A lone tryptophan sits in a loop near the end of the target, transcription factor RF2b-like isoform X1 from Capsicum annuum, beyond a helical stretch lined with leucines and phenylalanines.

Target sequence: MFLILRILYRILANRQSASRSKERKARYITELERKVQTLQTEATTLSAQLTLFQRDTTQFTNENTELKLRLQAMAQEAQCQGPYSENANTRAKEENYFSASSWKLPRRGVL

Starting minibinder, 70 residues: MSMKEEMLKNLIRERTGYEKLVVLYKKILANDDDGDSPASKKIKKETKISKKEIKELTKEIKQLKKELAQ

All structures and binding effects here are computed, not measured. The binder's first helix initially lies along the target from L46 to M74. Each trial edits the incumbent, the best binder so far.

## Trial 1

Binder K20 rests on target F53, while binder E67 has no steady contact. What happens to binding with K20L and E67R? Predicted binding decreases, and both edits are dropped. No reliable pose emerges to explain why.

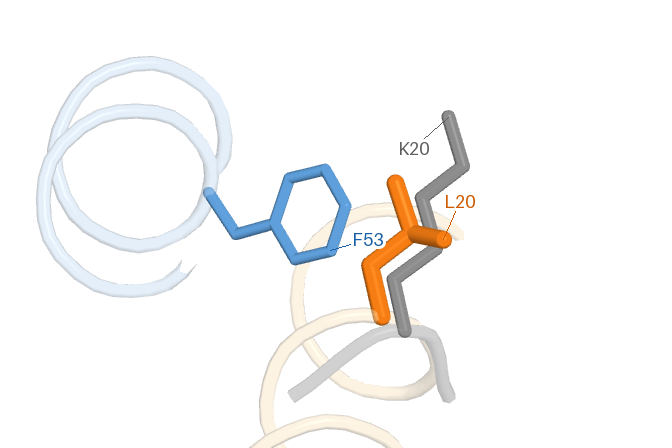
K20L is overlaid beside target F53, with the old side chain gray, the new one orange and the target blue. The close-ups each come from a single predicted structure, whose polar contacts are dashed; only those that persist from model to model count as bonds in the text.

## Trial 2

Binder E14 touches target F60 and hydrogen-bonds to T61 and N64. Is the binder worse after E14T? No, it is predicted to bind better and becomes the incumbent. The pose shifts, with T14 retaining the F60 contact and the N64 bond. A shorter, uncharged side chain may let the helices settle together more comfortably.

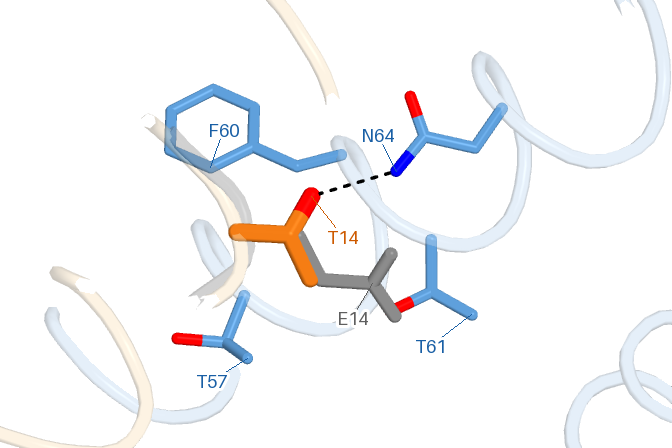
E14T is shown with target T57, F60, T61 and N64.

## Trial 3

Binder L21 lies against target F53 and Q54; binder E56 has no regular partner. Are L21G and E56K harmful or helpful? Very harmful, the prediction says, and they are discarded. No clear pose remains, plausibly because glycine removes hydrophobic packing and loosens the helix, though E56K could contribute.

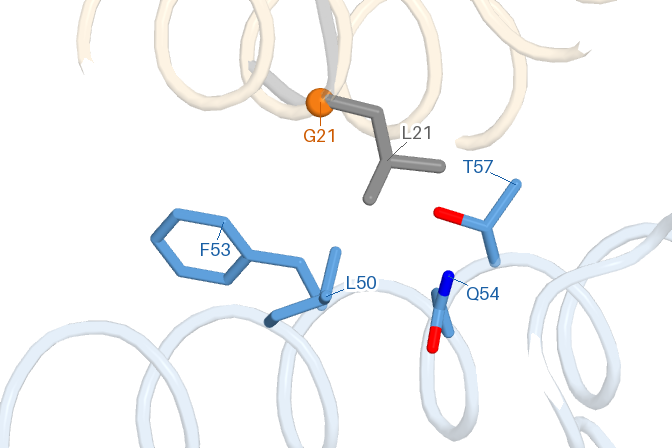
L21G is overlaid near target L50, F53, Q54 and T57.

## Trial 4

Binder L11 only grazes target N64. What does L11E do? Predicted binding falls sharply, so the incumbent stays. The variant has no dependable pose, and so faint an original contact does not explain the loss.

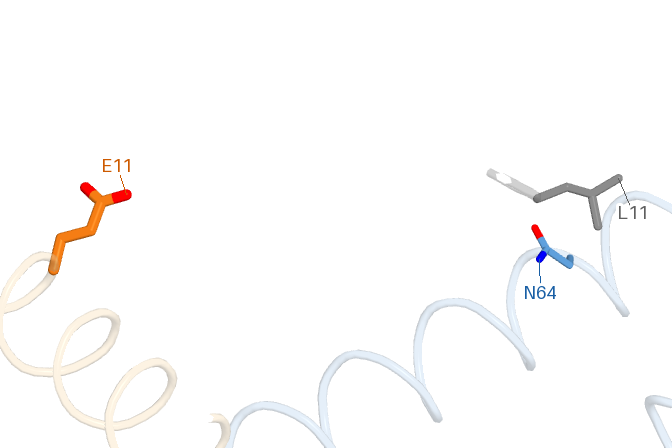
L11E is overlaid beside target N64.

## Trial 5

Binder M3 nestles among target R70, L71 and M74, while binder K42 makes no lasting contact. Is the binder worse after M3Y and K42L? Yes, it is predicted to be far worse, and neither edit stays. The pose is uncertain, but tyrosine's rigid ring may fit poorly where flexible methionine lay.

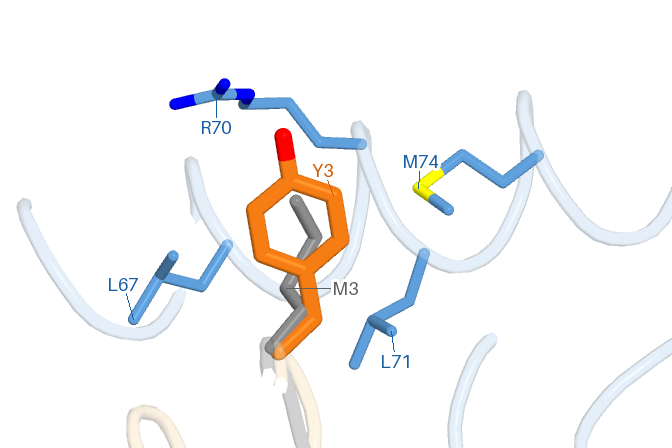
M3Y is overlaid among target L67, R70, L71 and M74.

## Trial 6

Binder R13 touches target F60 and forms a salt bridge with E63; binder E60 forms one with target K68. Do R13I and E60D harm or help? They greatly harm predicted binding and are dropped. No convincing pose survives, perhaps because isoleucine removes one charge pair while the shorter aspartate strains the other.

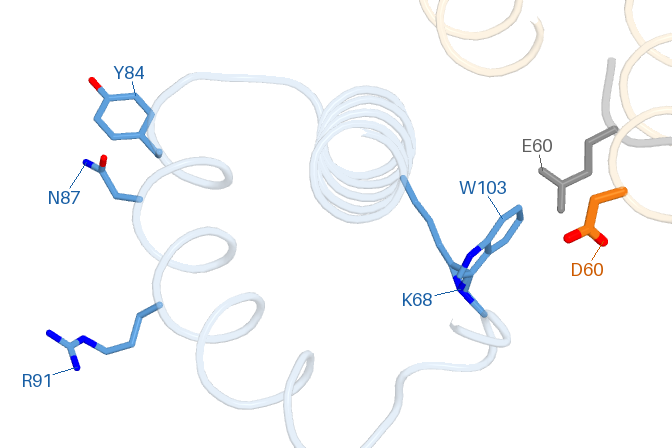
E60D is shown with target K68, Y84, N87, R91 and W103.

## Trial 7

Binder E6 leans on target L67, and binder R13 still meets target F60 and E63. What happens with E6K and R13N? Predicted binding stays about level, and the incumbent remains. In a shifted pose, K6 just brushes L67, while N13 keeps F60 but loses the salt bridge. That bridge therefore seems dispensable here.

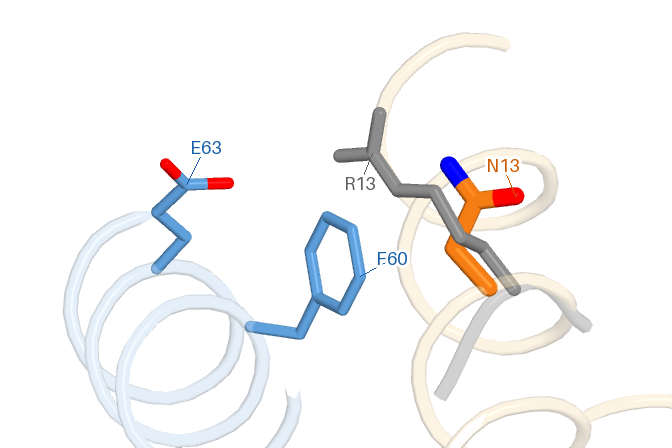
R13N is shown with target F60 and E63.

## Trial 8

Binder E60 pairs with target K68, whereas binder E67 has no steady partner. Do E60H and E67I make a worse binder? Yes, far worse in the prediction, so both are rejected. The pose is unresolved. Two setbacks involving E60 suggest its salt bridge matters, although neither isolates it.

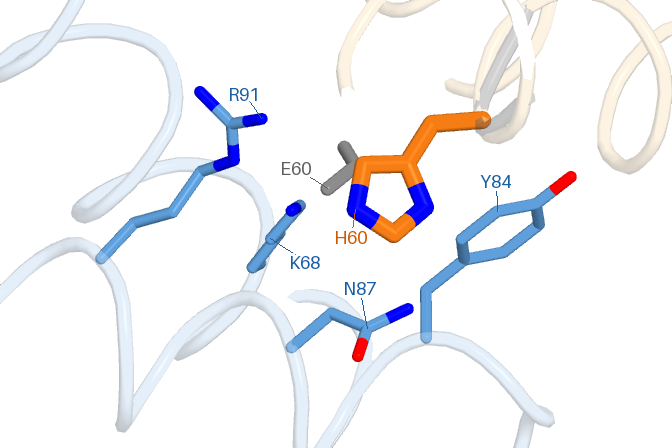
E60H is overlaid near target K68, Y84, N87 and R91.

## Trial 9

Neither L64 nor E67, on the binder's second helix, consistently touches the target. Are L64E and E67D harmful or helpful? They harm predicted binding and are left behind. The new residues also lack steady contacts, yet the pose shifts, parting binder N10 from target L67 and binder T14 from target F60. Swapping leucine for a charge may disturb the binder's own packing.

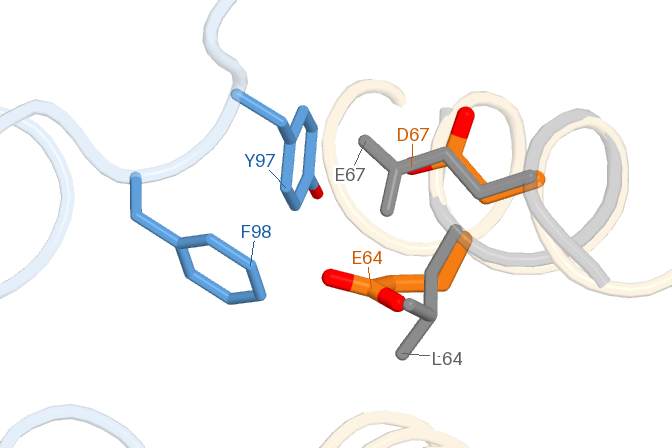
L64E and E67D are shown with target Y97 and F98.

## Trial 10

Binder I28 skims target L46, and binder N31 has no stable contact. How does binding respond to I28M and N31L? It is predicted to increase, and both edits carry forward.

In the shifted pose, M28 meets target L46, L50 and the tryptophan, W103, while L31 meets target E42, A43, L46, W103 and L105. Together they appear to fill a hydrophobic patch between the target's helix and loop. Elsewhere, binder L24 gains target L46, binder K42 reaches target F98, and binder D33 forms a salt bridge with target R108.

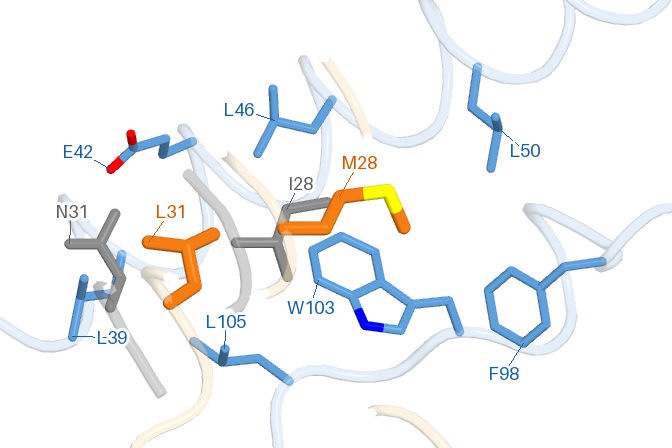
N31L and I28M are shown with target residues including L46, L50, W103 and L105.

## Trial 11

Binder L31 now sits among target E42, A43, L46, W103 and L105. Is the binder worse after L31F? No, it is predicted to bind about the same, and leucine stays. F31 trades target L46 and L105 for L39 and K104, and binder D33 loses its salt bridge. The gains and losses may cancel.

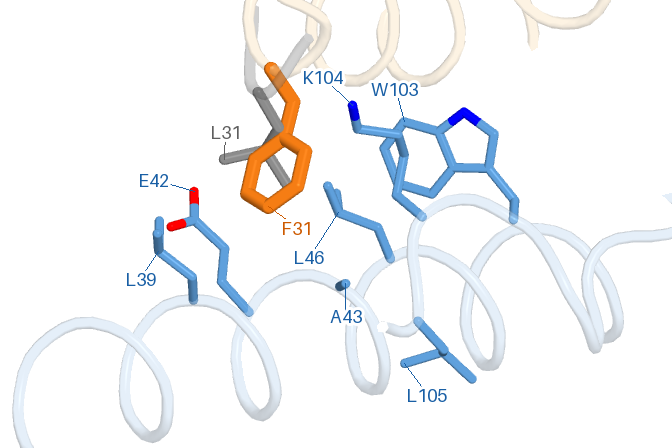
L31F is shown with target residues including L39, L46, W103 and K104.

## Trial 12

Binder L21 covers target F53, Q54 and T57, and binder L31 adjoins target W103. Do L21N and L31M harm or help? They severely harm computed binding and are discarded. No trustworthy pose remains. Polar asparagine, like glycine before it, probably serves F53 poorly, though L31M may share the blame.

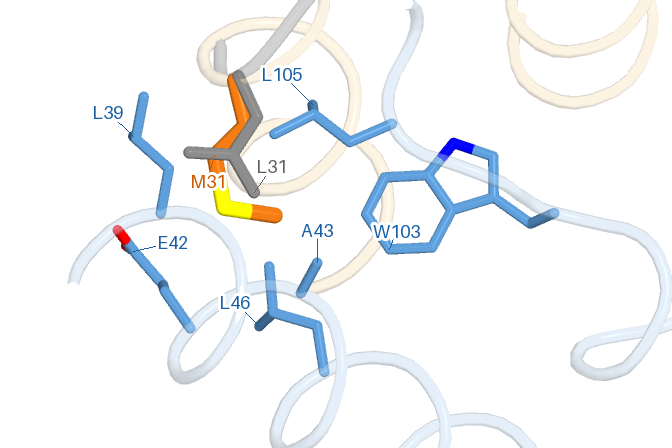
L31M is overlaid near target E42, A43, L46, W103 and L105.

## Trial 13

Binder Y25 presses on target L50, and D33, in the binder's loop, pairs with target R108. What follows from Y25L and D33A? Predicted binding drops steeply, so neither is kept. With no settled pose, the cause could be the missing aromatic ring, the missing charge or both.

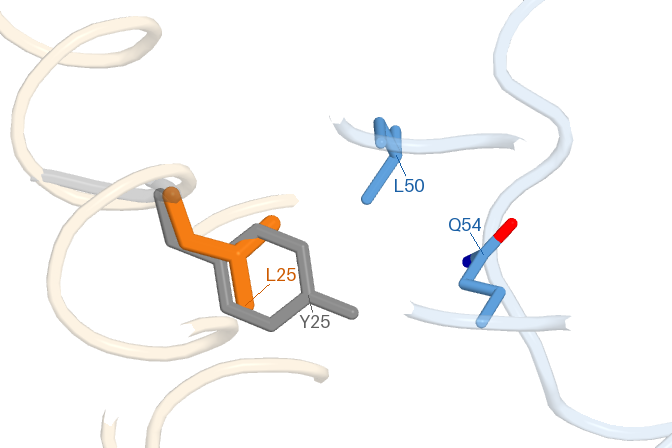
Y25L is overlaid beside target L50 and Q54.

## Trial 14

Binder M28 spans target L46, L50 and W103. Is the binder worse after M28P? Yes, it is expected to bind far worse, and methionine stays. The pose becomes unreliable. Proline lacks the backbone hydrogen that helical bonding needs, so it likely distorts the helix while also giving up methionine's reach.

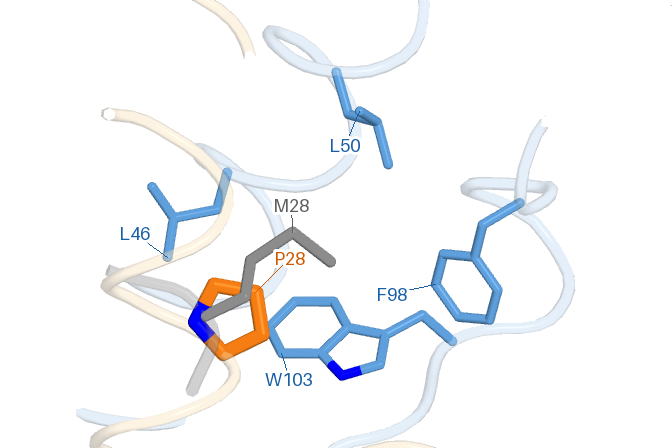
M28P is overlaid near target L46, L50, F98 and W103.

## Trial 15

Binder M3 contacts target R70, L71 and M74, while binder N10 only brushes target E63, N64 and L67. Are M3L and N10S harmful or helpful? Helpful, by prediction, and both join the incumbent. L3 keeps methionine's partners, and S10 hydrogen-bonds to N64, although binder E6 loses target L67 and binder D33 loses target R108. The new bond may outweigh those losses, but neither edit is tested alone.

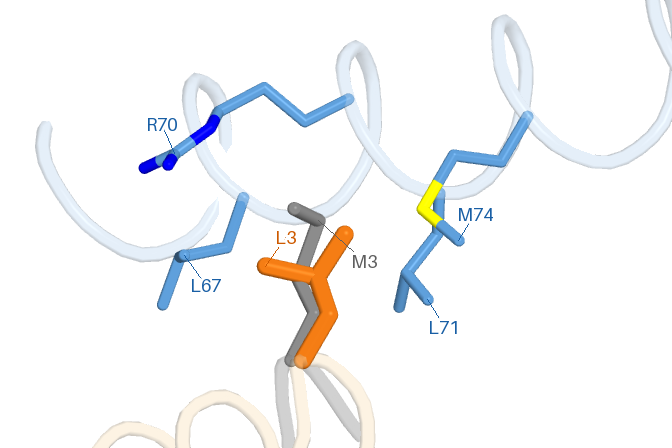
M3L is shown with target L67, R70, L71 and M74.

## Trial 16

Binder L11 hardly reaches target N64, and binder G17 grazes target T57. What happens with L11E and G17S? Predicted binding increases, and both are kept. E11 forms a salt bridge with target K68, while S17 hydrogen-bonds to T57 and rests against it and target F60. Binder T14 exchanges its earlier contacts for a hydrogen bond to the F60 backbone.

L11E alone was very damaging in the prediction for trial 4. Its effect seems to depend on context, whether that is the accompanying serine or the edits adopted in between.

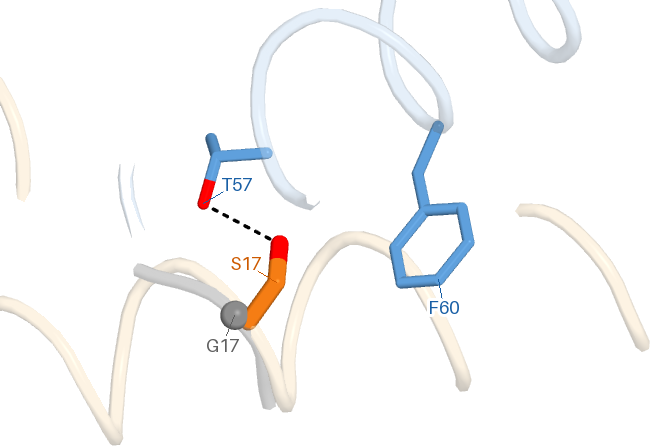
G17S is shown with target T57 and F60.

## Trial 17

Binder T14 bonds to the backbone of target F60, and binder M28 touches target L46, L50 and W103. Is the binder worse after T14Q and M28I? Yes, it is predicted to bind worse, and the incumbent stands. Q14 touches target T61 and hydrogen-bonds to N64, but I28 retains only L46. As the pose shifts, binder Y18, L31 and K42 lose target T61, W103 and F98, respectively. A longer residue at 14 and a shorter reach at 28 may both unsettle the fit.

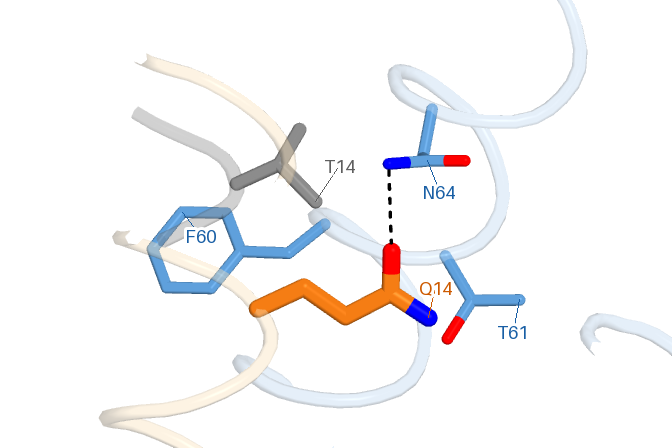
T14Q is shown with target F60, T61 and N64.

## What the target wants

The best design comes from trial 16. It carries M3L, N10S, L11E, E14T, G17S, I28M and N31L, and is predicted to bind far better than the start, with a confidently modelled interface.

Final sequence: MSLKEEMLKSEIRTRTSYEKLVVLYKKMLALDDDGDSPASKKIKKETKISKKEIKELTKEIKQLKKELAQ

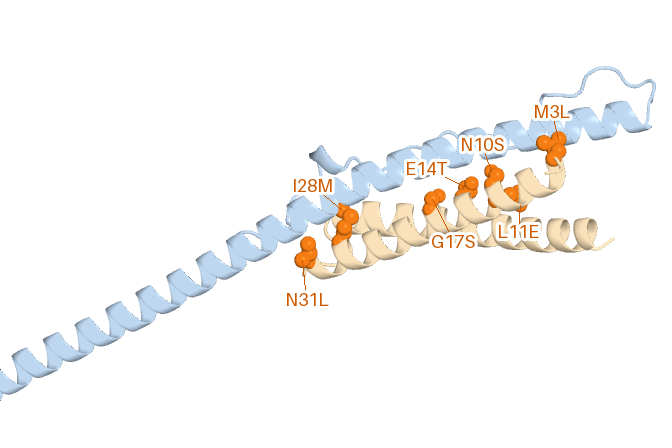
The final complex shows the target in pale blue and the binder in pale orange, with changed side chains as orange spheres.

The predictions favor a first helix with hydrophobic patches flanking a polar middle. At one end, binder L3 and M7 cover the target around L67 and L71. Toward the other, binder L21, L24 and Y25 cover target L50 and F53, while M28 and L31 reach target L46 and W103. Between them, small hydroxyl side chains at binder positions 10, 14 and 17 suit target N64, F60 and T57. Binder glutamates at 11 and 60 complement target K68, though the one at 11 is favored only alongside the other edits.

The predictions disfavor proline at binder position 28. More tentatively, since the edits came in pairs, they argue against glycine or asparagine at 21, tyrosine at 3, a charge at 64, replacing E60, and losing Y25 and D33 together.